Mutating a minibinder against a Bacteroides glycosyltransferase

The target was a glycosyltransferase family 2 protein from Bacteroides, or possibly one domain of it.

Target sequence: MIKISIITVCYNSKAYIEQTIKSVLAQTYENIEYIVIDGGSTDGTIDIINRYRKDITIFISEPDRNMYDAINKGMKWATGDYIAILNSDDFYLDNEVISVIADKLRGLPSYYKGLYGNLQKFTAEGYFMKRKKGIPVGFKTLLCSRKLTFVGHGTLFISQKACDEVGLYDFEQFSAAADYDYVLRLFKTFKFKYVNCDIMGFRVHEASITSSGRILEESYAVLCKNGYKNILFLERVIRYYASWSYFVLVNFRNMRKTNWRHFFNRCNYTIITVF

Starting binder sequence: MKIKENPEKDIIELDEGIPIYKADDDDYVEIIDKKTGKKAYVFYVPDEGKFNVFYLDEKTKKLKPGDGGPNAEKILSNEDIRDRILFMLYFPLL

In silico complex, binder last:
């Protein structure tokens, strides 16, 4: 029976942490190791966690430098066959998600070291915003996309062996984009299978909607660290075909409703002016 | 339709002078009424082939369903604008 370690990291998450914990504890899958790492919260978060303490396998509360520092602490305690990160304001979409994932992991060819899927985005108040599908991608496509467009970090289930080989999140260099760096390092060495399963709800905070710039700055540093070579033409070609593949896969059901002549003309015009 | 590219942000200038900006991440676009400064945050739902529209409530600082002012429903009913927005969402800067 596959053991899945789920790591929740939190800091002053009173508003959301209970939904996160409940979404894990309500899973019908039995072999879950639930690890909660709190960064020294002072807002009542710890009191909420303590209400569920007997159902949490490991709970640690101490100051941390950022969320990736806390993730690394949780990873060091993890003993499962696979590791997944569920941050303190996110949640699993239903009670069967982990059972479905465990089944897909059991059937996984050995050359895959994990899987990822789809997520849904919600406002802080719980309004549905959009569904974000993944697609099958490799390292070069992720590098050239310059972000995690195709691979949701919270949808990843990563073999313990792959985590041991890749190591830790680089929380010293990155405060915002360490997940992109980590996923790039994973995909550089290992294969991960895309599964068409809606796994978790990602909560979009209003500050992230109204803020700008910081993630872009760190993303360039991540690219440099991971061996990015700026071959502008080749990079644009890769992004062009990846974008078309993604558009077709995600929009297949609606392609018959689209006015293809108008859409094609608009795409060609934009491509010509960009290229 | 004239398209001017900003390396850090996508901007569409339409014949009516309505600016549509792609946010720093790929999830949504902003439609801005330049006269009032009011904004709509527009997310595409591919399974249904439609857009979900949100605004920032200034009193609560929370995103709520609805237009918030720029009449995004009318703007999004235009096939050419809709198709260009889909391109912005699915074809990042090349």
């Amino acid at each position: 029976m596959i053991k899945i370690s789920i790591i929740t990291v939190c800091y002053n998450s009173k508003a959301y942490i209970e939904q996160t914990i409940k979404s894990v504890l309500a899973q019908t899958y039995e072999n879950i190791e639930y690890i909660v790492i709190d960064g020294g919260s002072t807002d009542g978060t710890i009191d909420i966690i303590n209400r569920y303490r007997k159902d949490i396998t490991i709970f640690i509360s101490e100051p941390d430098r950022n969320m990736y520092d806390a993730i690394n602490k949780g990873m060091k305690w993890a003993t499962g066959d696979y590791i997944a990160i569920l941050n303190s304001d996110d949640f699993y979409l239903d009670n069967e998600v982990i059972s479905v994932i465990a089944d897909k992991l059991r059937g996984l060819p050995s050359y895959y070291k994990g899987l990822y899927g789809n997520l849904q985005k919600f406002t802080a108040e719980g309004y549905f915003m959009k569904r974000k599908k993944g697609i099958p991608v490799g390292f070069k496509t992720l590098l050239c996309s310059r972000k995690l467009t195709f691979v949701g970090h919270g949808t990843l289930f990563i073999s313990q062996k792959a985590c041991d080989e890749v190591g830790l999140y680089d929380f010293e260099q990155f405060s915002a984009a360490a997940d992109y760096d980590y996923v790039l390092r994973l995909f550089k060495t290992f294969k991960f299978k895309y599964v068409n399963c809606d796994i978790m709800g990602f909560r979009v905070h209003e500050a992230s909607i109204t803020s700008s710039g910081r993630i872009l700055e760190e993303s360039y540093a991540v690219l440099c660290k991971n061996g990015y070579k700026n071959i502008l033409f080749l990079e644009r070609v890769i992004r062009y075909y990846a974008s078309w593949s993604y558009f077709v896969l995600v929009n297949f059901r609606n392609m018959r409703k689209t006015n293809w002549r108008h859409f094609f003309n608009r795409c060609n015009y934009t491509i010509i002016t960009v290229f | 339709m004239k398209i001017k590219e900003n390396p850090e942000k996508d901007i569409i200038e339409l014949d009516e002078g309505i600016p549509i900006y792609k946010a720093d991440d790929d999830d949504y676009v902003e439609i801005i009424d330049k006269k009032t400064g009011k904004k709509a945050y527009v997310f595409y739902v591919p399974d249904e082939g439609k857009f979900n529209v949100f605004y920032l409530d200034e009193k609560t600082k929370k995103l709520k369903p609805g237009d918030g002012g720029p009449n995004a429903e009318k703007i999004l009913s235009n096939e050419d604008i809709r198709d260009r927005i889909l391109f912005m969402l699915y074809f990042p800067l090349l």

All structures and binding effects were predicted from computer-generated interfaces, not measured.

1. The first mutation was Pro46→Glu, in a binder loop. The starting design, the initial reference, had no reliable placement on the target, so the proline's contacts were unknown. With glutamate introduced, predicted binding improved, and this variant became the reference. Glu46 formed a salt bridge with target Lys130, lay against Val250 and made a backbone hydrogen bond to Asn254. These contacts probably helped fix the binder in place.

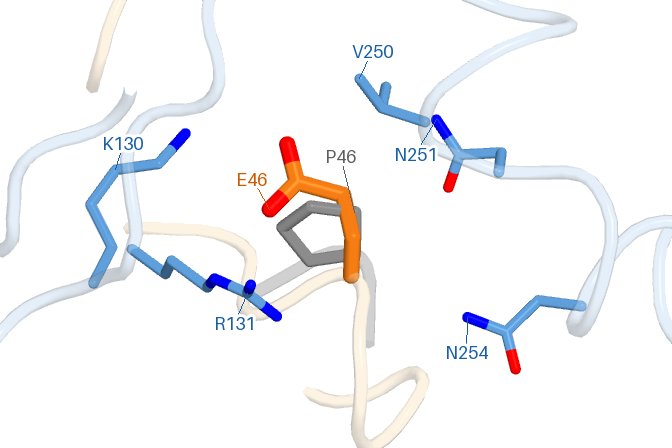
Pro46→Glu near target Lys130, Val250 and Asn254, with the old side chain gray, the new one orange and target residues blue. Here and below, any dashes link polar atoms that lie close in one sampled model; only those that persist from model to model count as bonds in the text.

2. Asp83→Asn altered a residue in the binder's second helix that grazed target Thr258, Asn259, His262 and Phe263. Computationally, the variant bound comparably to the reference and was not kept. Asn83 rested against target Phe263, while binder Phe91 lost contact with that ring, so gain and loss may have cancelled.

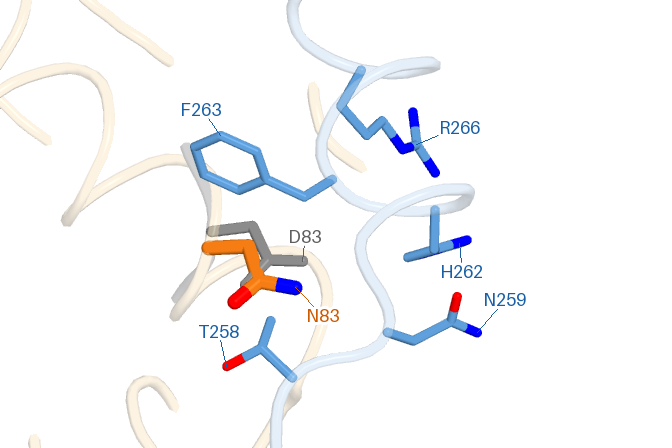
Asp83→Asn beside target Thr258, Asn259, His262 and Phe263.

3. Glu46→Asp shortened the binder's partner for target Lys130, and Asp80→Glu lengthened a helix residue that brushed target His262. The pair appeared highly detrimental to predicted binding and was dropped. The binder could no longer be placed reliably. Aspartate may have been too short for the salt bridge, although neither mutation was tested alone.

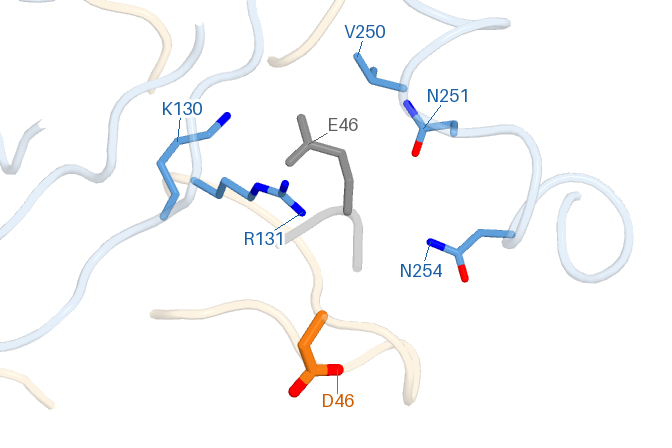
Glu46→Asp, overlaid on the reference pose, near target Lys130, Val250 and Asn254.

4. Phe87→Ser removed a ring in the binder's second helix that lay against target Arg266, Cys267 and Thr270. Per the model, it probably enhanced recognition of the target, and it was carried forward. Ser87 touched target Phe263 and made a backbone hydrogen bond to Arg266. Binder Asp10 gained a salt bridge to that arginine, while binder Asp24 and Asp83 reached target Ser212 and Thr258, respectively. The smaller side chain may have let the surfaces settle together.

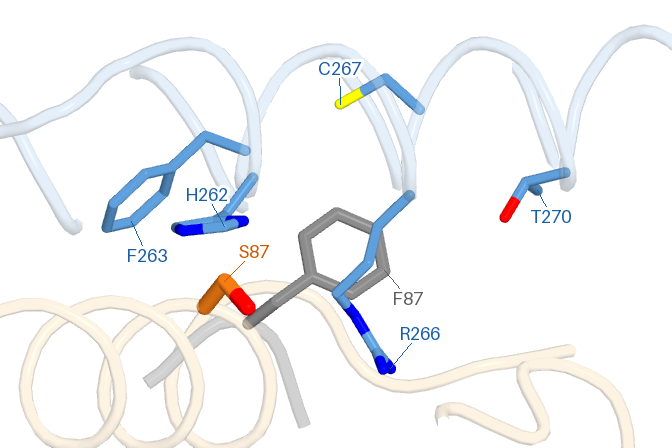
Phe87→Ser beside target Phe263, Arg266, Cys267 and Thr270.

5. Asp27→Ile and Glu46→Thr replaced two acidic binder loop residues, the first paired with target Lys121 and Lys132, the second with Lys130. On introducing both, we saw much looser predicted binding, and the reference stood. No dependable pose emerged. Losing charge pairing with these lysines was a likely cause, though the two effects could not be separated.

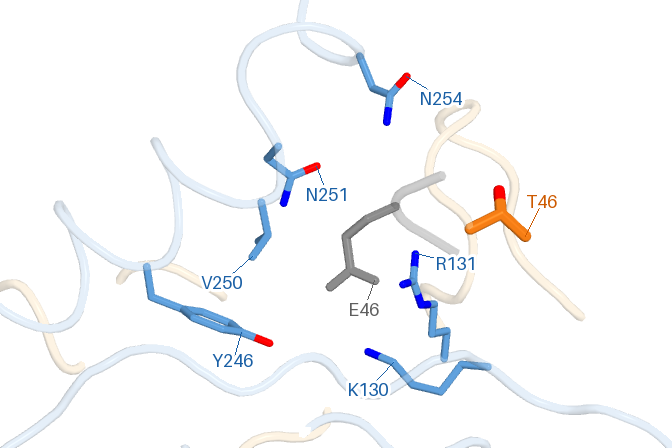
Glu46→Thr, overlaid on the reference pose, near target Lys130, Val250 and Asn254.

6. Pro19→Glu changed a binder strand position without lasting target contact, and Asp80→Tyr replaced a residue that touched and hydrogen-bonded to target His262. With both introduced, predicted binding improved, giving a new reference. Glu19 made no lasting contact either, while Tyr80 and binder Asp83 lay against the histidine. Binder Asp24 lost target Ser212, and binder Asp27 lost its salt bridge to target Lys132. The contacts did not clearly explain the gain.

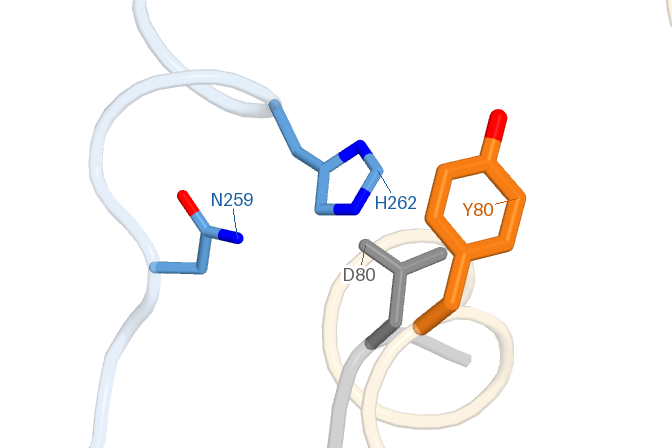
Asp80→Tyr beside target Asn259 and His262.

7. Leu63→Pro affected a binder strand residue that sat against target Thr123 and Ile209 and made a backbone hydrogen bond to Glu206. Computationally, the variant bound far less favorably than the reference and was discarded. Pro63 kept the packing but lost the hydrogen bond. Proline lacks an amide hydrogen and fits strands poorly, which probably outweighed the contacts gained by binder Asp27 and Val45.

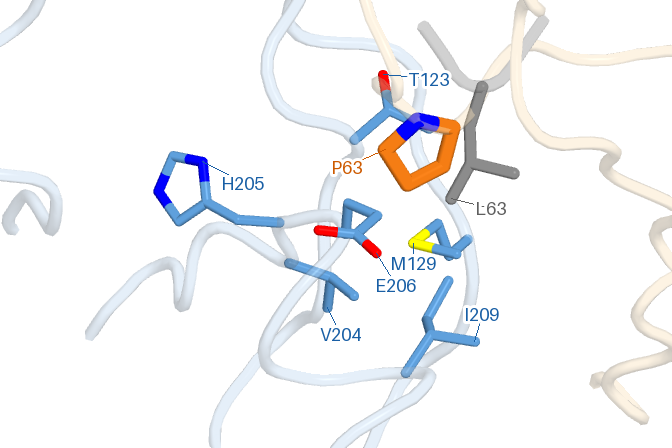
Leu63→Pro beside target Thr123, Glu206 and Ile209.

8. Leu94→Phe enlarged the binder's terminal residue, which touched target Arg236, Arg239 and Thr270. It appeared inconsequential for predicted binding and was not retained. Phe94 met both arginines but not the threonine, suggesting that a ring offered no net advantage there.

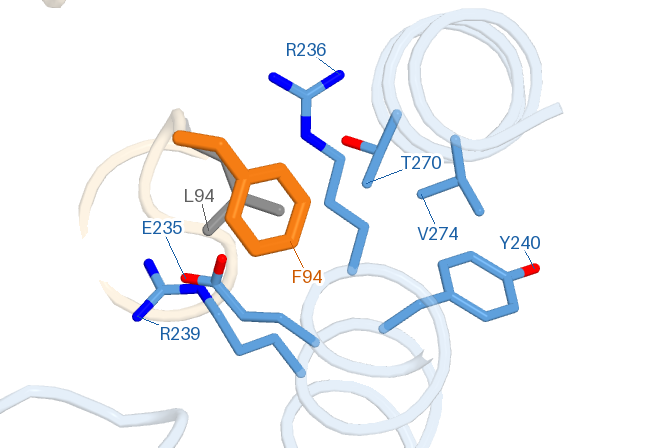
Leu94→Phe beside target Arg236, Arg239 and Thr270.

9. Phe43→Met and Asn52→Gln changed two binder strands. Phe43 had rested on target Met129 and Lys130, and Asn52 had hydrogen-bonded to the Met129 backbone. Per the model, the pair probably impaired recognition severely, so the reference stayed. The variant had no trustworthy pose. A flexible chain may have replaced the flat ring poorly, or the longer amide may have missed its backbone partner.

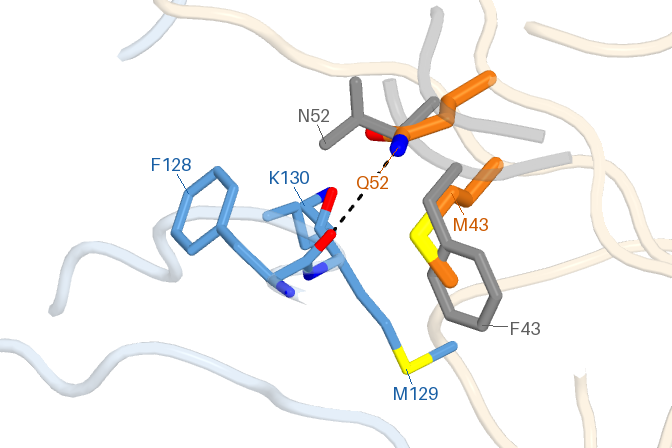
Phe43→Met and Asn52→Gln beside target Phe128, Met129 and Lys130.

10. Pro7→Tyr and Asp24→Leu fell in binder loops, where Pro7 touched target Tyr269 and Asp24 made a backbone hydrogen bond to target Lys147. On introducing them, we saw looser predicted binding, and neither was kept. Tyr7 only skimmed target His262, Asn265 and Tyr269, and Leu24 hardly reached Lys147. Binder Asp83 also lost its hydrogen bond to target Asn259. The added bulk seemed to trade defined contacts for glancing ones.

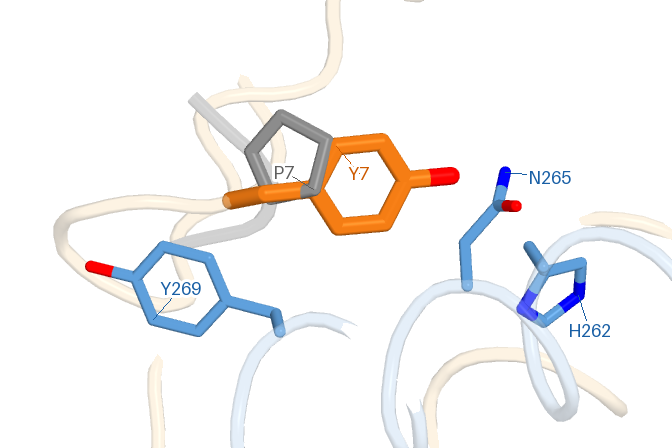
Pro7→Tyr beside target His262, Asn265 and Tyr269.

11. Asp47→Glu lengthened a binder loop residue salt-bridged to target Arg131 and Lys133, while Leu93→Ala trimmed one that grazed target Arg239 and Arg266. With both introduced, predicted binding improved, and the variant became the reference. Glu47 held only Arg131, and Ala93 had no persistent contact. However, binder Met1 and Ile3 now met target Val274 and Ile272, and binder Tyr44 gained a backbone hydrogen bond to target Lys130. The benefit may therefore have been indirect, with neither mutation singled out.

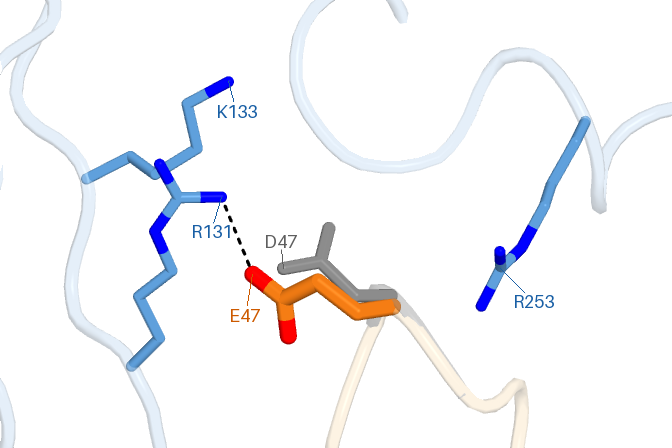
Asp47→Glu beside target Arg131, Lys133 and Arg253.

12. Phe91→Glu came with Leu94→Tyr. Binder Phe91, in a loop, nestled among target Tyr240, Ser243, Trp244, Phe247, Phe263 and Phe264, while Leu94 brushed target Arg236. Computationally, the variant bound far less favorably than the reference and was dropped. The pose shifted, Glu91 paired with target Arg266, and Tyr94 made only faint contacts. A salt bridge probably could not compensate for vacating an aromatic pocket.

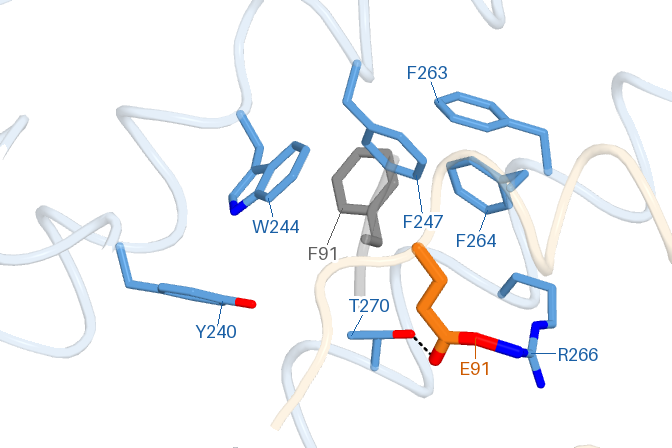
Phe91→Glu among target Tyr240, Trp244, Phe247, Phe263, Phe264 and Arg266.

13. Tyr80→Glu replaced a binder helix residue that touched target His262 and Ile272 and hydrogen-bonded to Asn265. It appeared inconsequential for predicted binding, so tyrosine stayed. Glu80 kept only the histidine contact, and binder Met1 and Ile3 lost their packing, but binder Glu5 and Glu8 engaged target Arg266 and Tyr269, perhaps compensating. This tolerance for Glu80 suggested that Glu46→Asp had been the damaging mutation in variant 3.

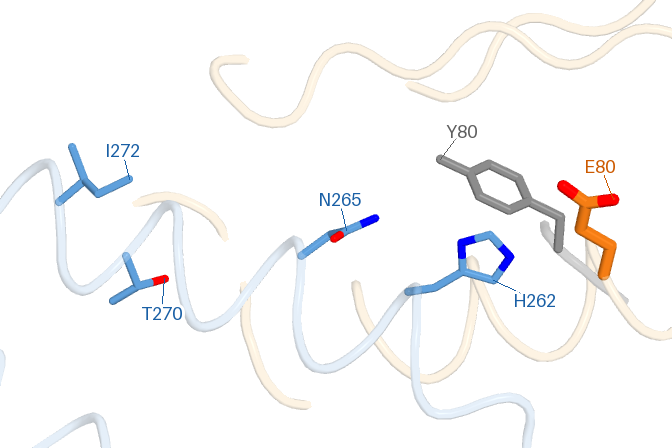
Tyr80→Glu beside target His262, Asn265 and Ile272.

14. Asp83→Ile was combined with Leu94→Met. Binder Asp83 had touched target His262 and hydrogen-bonded to the Asn259 backbone, while Leu94 grazed target Arg236. Per the model, the pair probably left recognition intact, and the reference was unchanged. Ile83 lay against target Trp260, His262 and Phe263, and Met94 against Arg239. New nonpolar packing may have balanced the lost hydrogen bond.

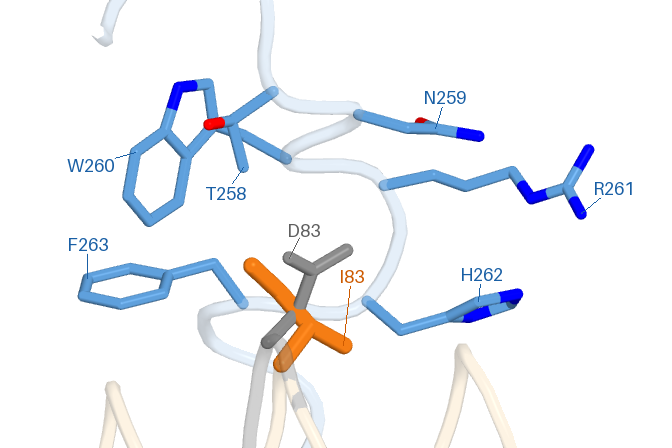
Asp83→Ile beside target Asn259, Trp260, His262 and Phe263.

15. Glu47→Arg reversed a binder charge paired with target Arg131, and Phe91→Ile removed the ring from the target's aromatic pocket. On introducing both, we saw much looser predicted binding, and neither was kept. Arg47 scarcely met Arg131. Ile91 touched target Tyr240, Phe263 and Arg266 but missed Trp244, Phe247 and Phe264. Charge repulsion, an underfilled pocket or both were likely responsible.

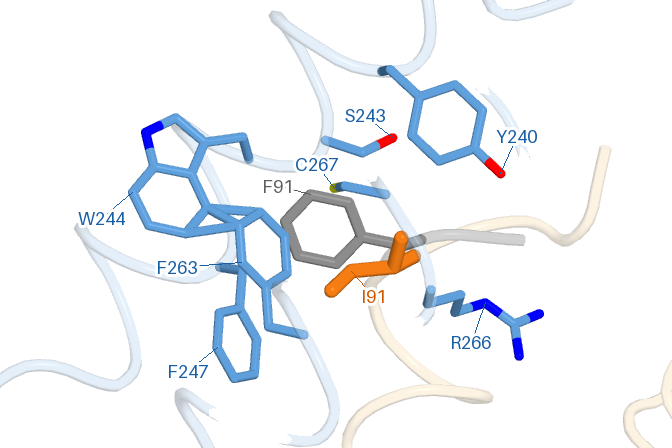
Phe91→Ile among target Tyr240, Trp244, Phe247, Phe263 and Arg266.

The best design overall was variant 11, carrying Pro19→Glu, Pro46→Glu, Asp47→Glu, Asp80→Tyr, Phe87→Ser and Leu93→Ala. Its predicted binding was far better than the starting design's, and its interface was modelled with confidence.

Final binder sequence: MKIKENPEKDIIELDEGIEIYKADDDDYVEIIDKKTGKKAYVFYVEEEGKFNVFYLDEKTKKLKPGDGGPNAEKILSNEYIRDRILSMLYFPAL

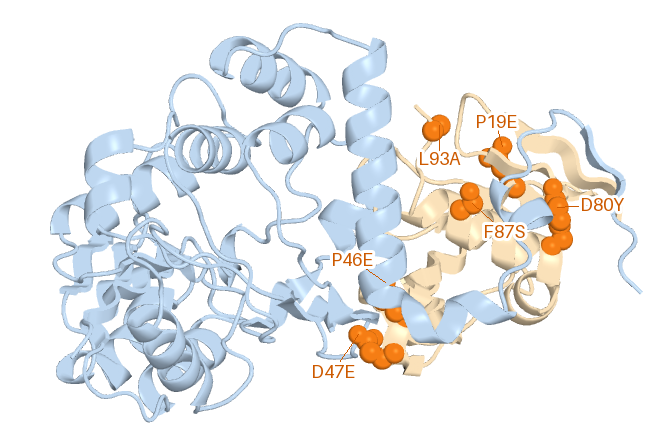
The final complex, with the target pale blue, the binder pale orange and side chains that differ from the start as orange spheres.

The predictions favored acidic binder loops facing the target's basic residues: Glu46 at Lys130 most clearly, with Asp27 at Lys121 and Glu47 at Arg131. They also favored an aromatic ring at binder position 91 in the pocket around target Trp244, and binder Phe43 and Asn52 along target Met129, although that evidence came from paired mutations. Single mutations supported small serine over phenylalanine at binder position 87 and leucine over proline at 63. Binder positions 80, 83 and 94 tolerated varied side chains. The changes to avoid, by these predictions, were shortening Glu46, removing or reversing the loop charges, placing proline in the strand at 63, and giving up the ring at 91.